# Editing a minibinder against MraZ

The target is the transcriptional regulator MraZ from a Hydrogenedentes bacterium.

Target sequence: MYIGTAETVLDDKNRITVPRRIRDTMDELGHGVWYMARGFDRSIFLFPQEVWNSIREQVNRYSSMNIKALDFKRFFFASVTQVQPDRQGRIAVPQHLRDYAGMDRNVVLIGVDDHLELWSRGNWQAFQEDRGPEYKENAAPLFASDRERDEAKAEQGGGNQRGSDET

Starting binder: MSSEEREARRERIQAMLKSLIDQLLEMLDNVDDEDFDDDFAEEATKMLTGIIALTILLRAMEREQ

A model of the two together, with the target as the first chain:
């Protein structure tokens, strides 16, 4: 399990240093090989081999049917970059991901249970100021329909009691 | 969450995942070389990001059992 927030810096060779507490978790879980992809809100996904294996399994399950699946796999697998921390716990961030995420020198690394995310400091601050206080109502836009039962219950019982409680 | 409610949610997420993959396949089938521009690449990127995110969500649900 990866949790919490850590500030780090992008060095002159475009590497971030993973904080010791996160490296200790990587070692405990046997997570040595990692994968980077574009995330939401101009963030970068950083996930270990076992999460990557799950992604591959889902992609293969739903894309194995025809010639179109080959083009999809080319596009999908070319979008992911494999990385590995060096002995000092540094991870190189490819230029196209640094450009996507608007990375400068200040980087925020966050734990999201079974994976990590990289954010520019500015984008992380903007996310917290804009959507942090409304976390229960606006989290995970792609999953809003799947979460409507949970949010409707919370809305009726807690967060939005002031306007639309059905009981 | 009940066992039935958890399974139904998992099935919906799996259906969303299949739908995103099908949509990207359809986009790839319908694009000519001349139409493979920045707007197409941006939309495809959103679908790829969604596929990754839904897989992570499915995995997290399985671990919470």
């Amino acid at each position: 399990m990866y949790i919490g927030t850590a500030e780090t810096v992008l060095d002159d060779k475009n590497r971030i240093t993973v904080p010791r507490r996160i490296r200790d978790t990587m070692d405990e879980l046997g997570h040595g090989v990692w994968y980077m992809a574009r995330g939401f809100d101009r963030s970068i996904f950083l996930f270990p081999q076992e999460v990557w294996n799950s992604i591959r399994e889902q992609v293969n399950r739903y894309s194995s049917m025809n010639i179109k699946a080959l083009d999809f796999k080319r596009f999908f697998f070319a979008s992911v970059t494999q990385v590995q921390p060096d002995r000092q716990g540094r991870i190189a961030v490819p230029q196209h991901l640094r450009d996507y995420a608007g990375m400068d020198r200040n980087v925020v690394l966050i734990g999201v249970d079974d994976h990590l995310e990289l954010w520019s400091r500015g984008n992380w601050q903007a996310f917290q100021e804009d959507r942090g206080p409304e976390y229960k109502e606006n989290a995970a836009p792609l999953f809003a329909s799947d979460r409507e039962r949970d949010e409707a219950k919370a809305e009726q019982g807690g967060g939005n009691q002031r306007g639309s409680d059905e009981t | 969450m009940s066992s039935e409610e958890r399974e139904a949610r998992r099935e919906r997420i799996q259906a969303m995942l299949k739908s995103l993959i099908d949509q990207l396949l359809e986009m790839l089938d319908n694009v000519d070389d001349e139409d493979f521009d920045d707007d197409f690449a941006e939309e495809a990127t959103k679908m790829l990001t969604g596929i990754i995110a839904l897989t992570i969500l499915l995995r997290a649900m399985e671990r919470e059992q």

All structures and outcomes here are computed predictions, with no experiment behind them.

## Trial 1: G50I and R59K

Both edits fall in the binder's second helix. G50 only grazes target F40, while R59 forms salt bridges with target E50 and D114 and a hydrogen bond to S54. The pair is predicted to weaken binding greatly, and the starting design remains the incumbent. The variant cannot be placed reliably; crowding at position 50 or loss of arginine's polar network could be responsible.

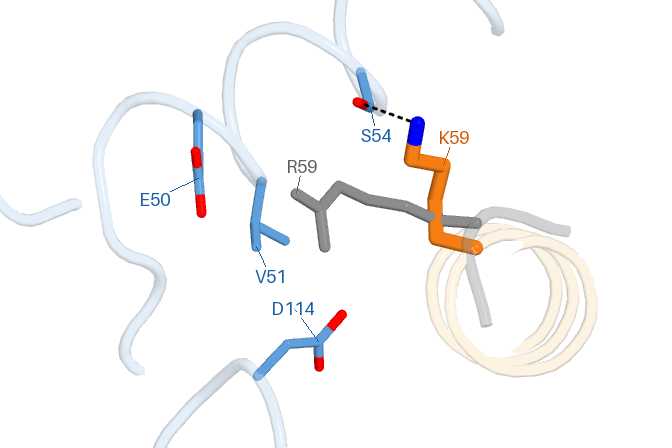
R59K, with the old side chain in gray, the new one in orange, and target E50, V51, S54 and D114 in blue. Throughout, dashed lines are the polar contacts of just the one model drawn; some don't hold up in repeat predictions, and the text doesn't count them.

## Trial 2: I13H and I21W

On the binder's first helix, I13 has no lasting contact, whereas I21 lies against target Y62 and F72. The variant is predicted to bind worse and is dropped. Its pose is uncertain. Tryptophan may be too bulky beside those aromatic rings, though I13H could also contribute.

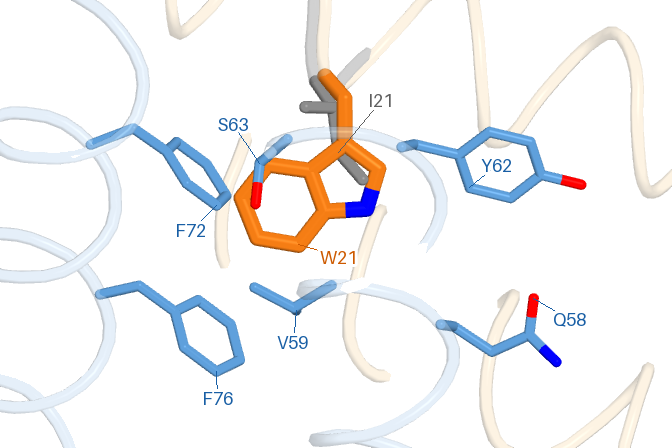
I21W laid onto the earlier design's pose, near target V59, Y62, F72 and F76.

## Trial 3: D22E

Binder D22, in the first helix, just brushes target Y62. Lengthening it leaves predicted binding about the same, so the incumbent stays. E22 finds no steady partner, and keeping the same charge at the rim probably changes little.

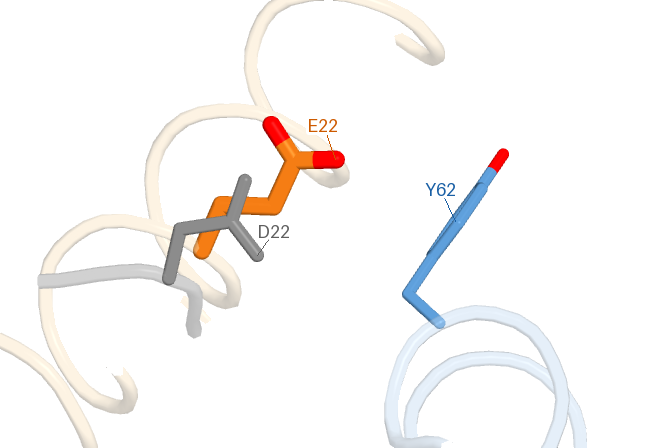
D22E beside target Y62.

## Trial 4: L25Y

L25 of the binder's first helix rests on target K68 and F72. Tyrosine is level with it by the score and is not kept. The ring retains both contacts and reaches target S63, S64 and A69, so touching more residues does not by itself improve a design.

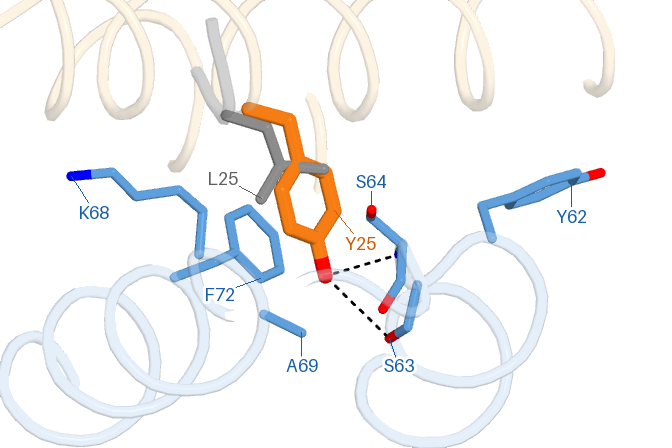
L25Y among target S63, S64, K68, A69 and F72.

## Trial 5: R9E

This edit reverses the charge of binder R9, a first-helix residue with no persistent target contact. The variant is predicted to bind about as well as the incumbent, which stands. E9 is equally unengaged, likely explaining the indifference, although binder T55 loses touch with target Q58.

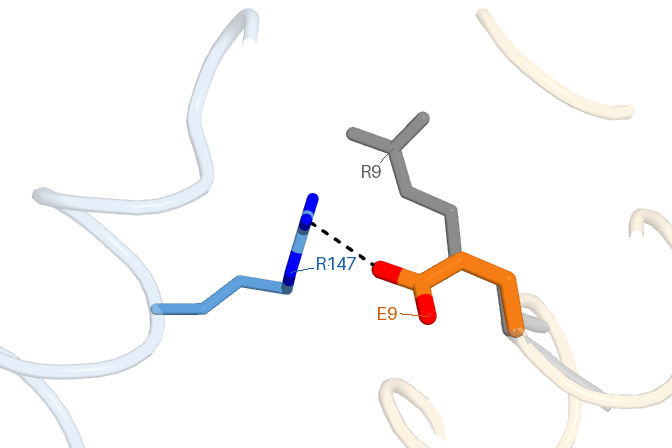
R9E with target R147, the old binder laid onto the new pose.

## Trial 6: K18F and T45V

Binder K18, on the first helix, leans on target Y62, and T45, on the second, meets target R38. Making both hydrophobic is predicted to weaken binding, and neither edit is retained. No trustworthy pose emerges, so contacts cannot tell us which edit costs more.

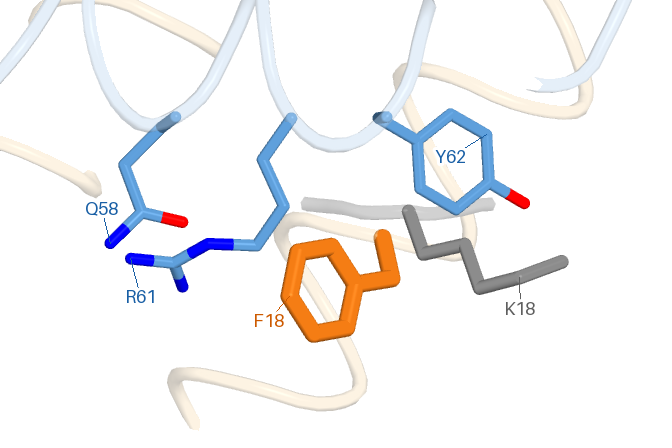
K18F near target Q58, R61 and Y62.

## Trial 7: K18I and A53Y

Binder K18 touches target Y62, while A53 in the second helix touches target F40. Predicted binding hardly changes, and the incumbent holds. Both new residues keep those partners, but the pose shifts: binder E42 gains a salt bridge to target R42, and binder L17 leaves target Q58. The complex seems to accommodate the added bulk without profiting from it.

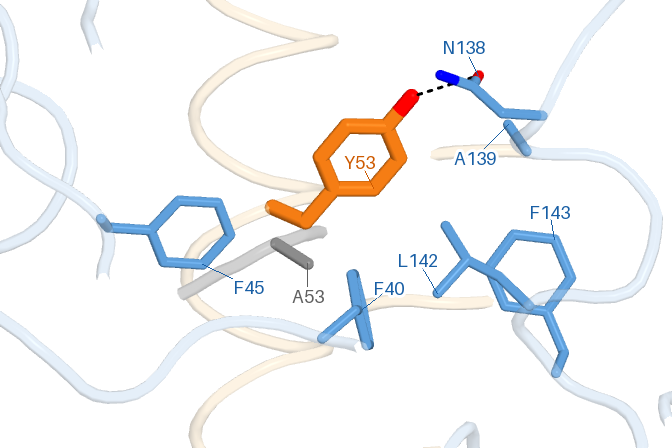
A53Y with target F40, F45, L142 and F143.

## Trial 8: M16K and T49M

Binder M16, in the first helix, has no regular partner. T49, in the second, hydrogen-bonds to the backbone of target R38 and lies over G39 and F40. This variant is inferior by the score and is set aside. Its placement is unreliable. Methionine lacks threonine's hydroxyl and lysine may disturb the binder's own packing, but neither edit can be singled out.

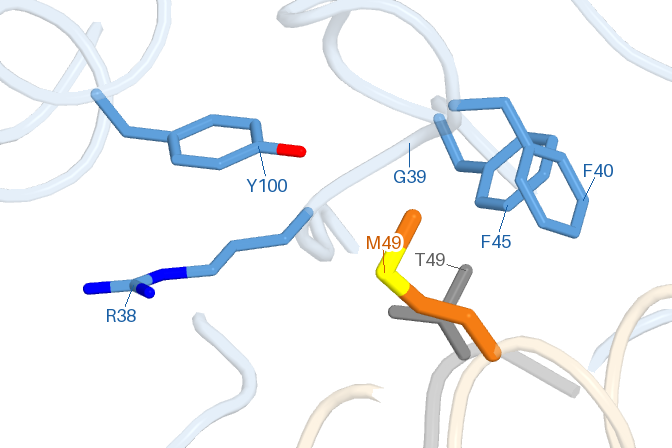
T49M beside target R38, G39 and F40.

## Trial 9: T45N and I52F

In the binder's second helix, T45 contacts target R38, and I52 sits among target F45, I55 and F76. Together the edits are predicted to strengthen binding, and the variant becomes the incumbent.

N45 stays against target R38, while F52 keeps isoleucine's partners and adds target A37 and F47. Binder E42 also gains salt bridges to target R38 and R42. Phenylalanine plausibly fills this aromatic pocket more completely, but the gain belongs to the pair.

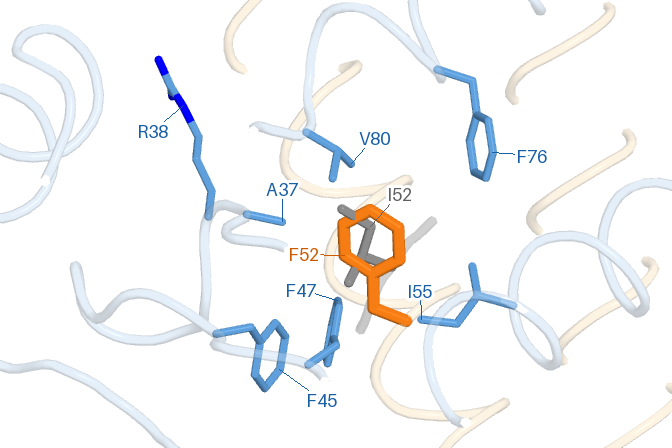
I52F among target A37, F45, F47, I55 and F76.

## Trial 10: K18M and F52M

Binder K18 lies along target Y62, and the newly installed F52 occupies the aromatic pocket. With methionine at both, the design is predicted to bind worse, so the incumbent stays. Each methionine touches the same residues as its predecessor. A flexible chain may fit the pocket less snugly than a rigid ring, but K18M could matter too, as could a new approach between binder R12 and the similarly charged target R149.

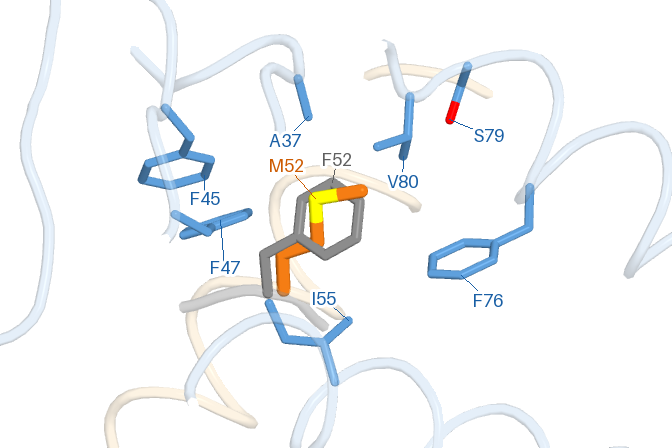
F52M surrounded by target A37, F45, F47, I55 and F76.

## Trial 11: F52H and I56A

Binder F52 and I56, a helical turn apart, share target F45 and F47, and I56 also reaches target H115. The result is far inferior by the score and is discarded. No dependable pose remains. Putting a polar ring in a hydrophobic pocket while trimming its neighbour probably removes much of the nonpolar packing.

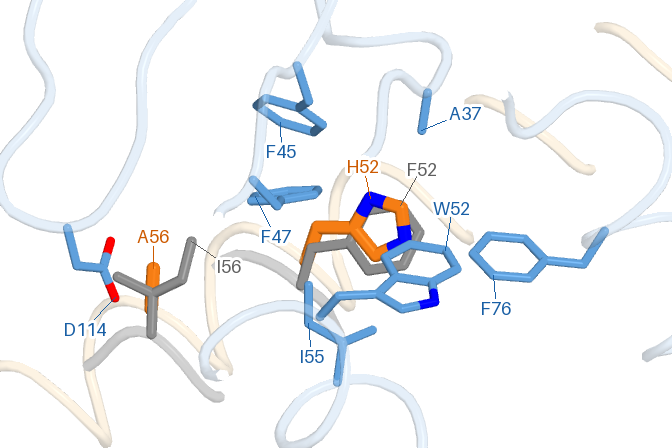
F52H and I56A with target F45, F47, I55 and F76.

## Trial 12: L28V

In the incumbent, L28 of the first helix contacts target F72 and F75. Shortening it to valine is predicted to strengthen binding, and the edit joins T45N and I52F.

V28 sits against target D71 and F75. Farther along the helix, binder Q14 gains hydrogen bonds to target Q58 and Y62, although binder D29 loses its salt bridge to target K68 and binder L17 leaves target Y62. The smaller side chain may let the whole helix settle more favorably.

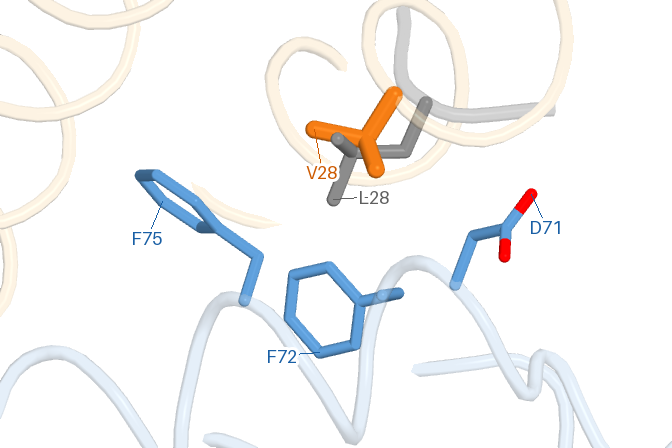
L28V against target D71, F72 and F75.

## Trial 13: R59K

Binder R59, which bridges target E50 and D114 and hydrogen-bonds to S54, now changes alone. The variant is predicted to bind far worse, and arginine stays. K59 still touches target E50 and V51 but makes none of those polar bonds, and binder Q14 loses its bond to target Q58. Positive charge is apparently insufficient: arginine's broad guanidinium group can engage several partners in a way lysine does not reproduce here.

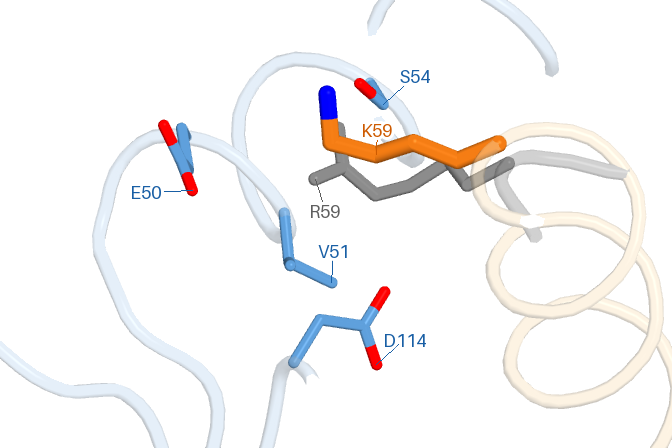
R59K facing target E50, V51, S54 and D114.

## Trial 14: R12H and K18L

On the binder's first helix, R12 lacks a stable contact and K18 rests on target Y62. These edits are predicted to weaken binding sharply and are rejected. H12 remains unengaged and L18 still meets target Y62, but binder Q14 loses its hydrogen bonds to target Q58 and Y62. That indirect loss may explain the decline.

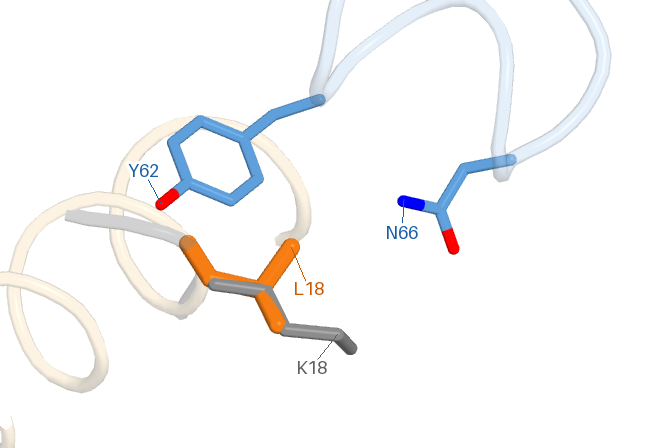
K18L near target Y62 and N66, the old binder laid onto the new pose.

## Trial 15: L17M and K18R

Binder L17 touches target Q58, and its neighbour K18 touches target Y62. By the score, the variant is far inferior to the incumbent, which stands. M17 spans both target residues and R18 keeps lysine's partner, yet binder Q14 again loses its hydrogen bonds. Even conservative edits here may upset the polar geometry a turn away.

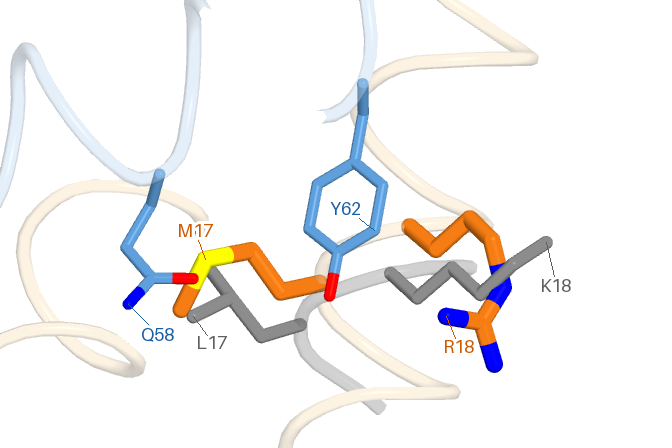
L17M and K18R beside target Q58 and Y62.

## Trial 16: R9H and D22P

Both binder positions are peripheral: R9 has no steady partner, and D22 only skims target Y62. The design is predicted to bind much worse and is dropped. It has no reliable pose. Proline is the likelier cause, since it lacks the backbone NH needed within a helix and both positions tolerate glutamate, but the edits are not separated.

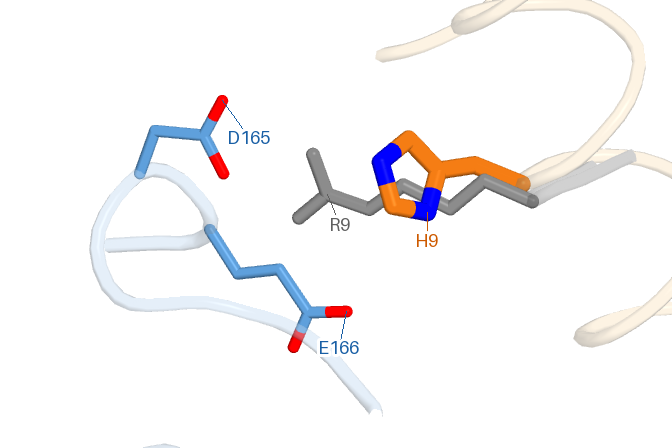
R9H laid onto the earlier design's pose, with target D165 and E166.

## Trial 17: L25V and T49M

Binder L25 now contacts target S63 and F72, while T49 bonds to the backbone of target R38 and covers G39 and F40. This combination is predicted to bind better and becomes the incumbent.

V25 nestles against target K68, A69 and F72. M49 lies across target R38, G39 and F40 without the hydrogen bond, and binder E42 loses its salt bridge to target R38. Improved nonpolar fit may outweigh those losses. T49M also appears in the losing pair of trial 8, so the accompanying edit or the surrounding design evidently matters.

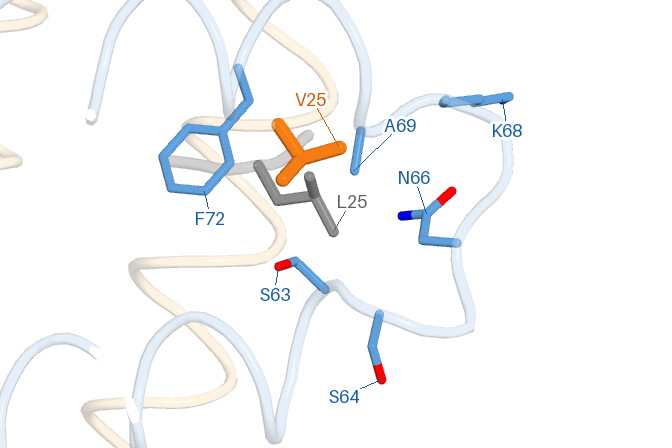
L25V among target S63, K68, A69 and F72.

## Trial 18: V25E

This edit puts a charge where binder V25 meets target K68, A69 and F72. Predicted binding is essentially unchanged, and valine stays. E25 keeps target F72 and hydrogen-bonds to target S63 and the backbone of S64. Those bonds may roughly repay the cost of drawing a carboxylate partly out of water.

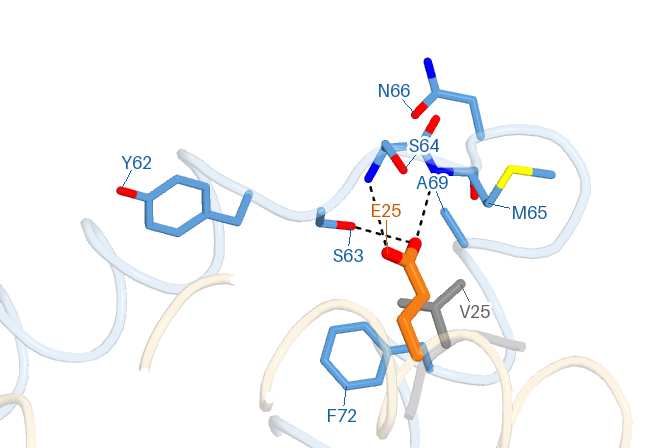
V25E with target S63, S64, A69 and F72.

## The final design: L25V, L28V, T45N, T49M and I52F

The best design comes from trial 17. It is predicted to bind far better than the start, with a confidently modelled interface.

Final binder: MSSEEREARRERIQAMLKSLIDQLVEMVDNVDDEDFDDDFAEEANKMLMGIFALTILLRAMEREQ

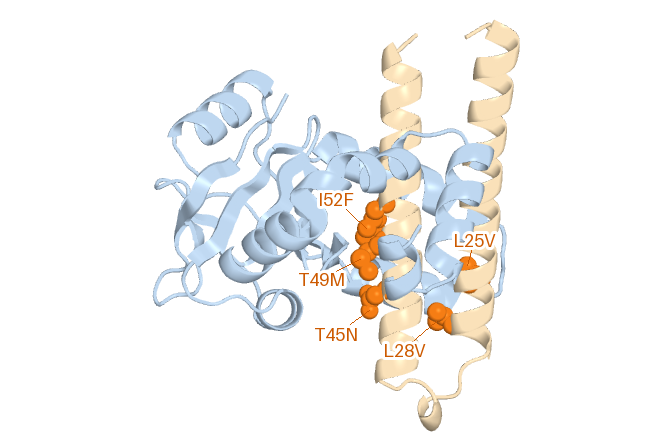
The whole final complex, with the target in pale blue, the binder in pale orange and side chains that differ from the start as orange spheres.

## What MraZ wants from a binder

The predictions favor a hydrophobic face on the binder's second helix. L48 covers target F75 and F76, M49 crosses target R38 to F40, F52 fills the pocket around target F45 and F47, and I56 meets target H115. Phenylalanine at 52, asparagine at 45 and methionine at 49 are all favored, though only on evidence from paired edits. Beside this face, binder R59 engages target E50, S54 and D114, and binder R63 pairs with target D113 and D114. Arginine over lysine at 59 is the clearest single preference.

On the first helix, the predictions favor modest aliphatic side chains, I21, L24, V25 and V28, around target F72. Valine improves on leucine at 28, while position 25 also tolerates tyrosine or glutamate. Binder Q14, L17 and K18, near target Q58 and Y62, look best left alone, although K18 is never changed in isolation.

The predictions argue against proline within the first helix and, again from paired edits, against a bulky ring at 21, a branched residue at 50, or a polar residue at 52 combined with a small one at 56. Swapping in glutamate at peripheral positions 9 and 22 offers no predicted gain.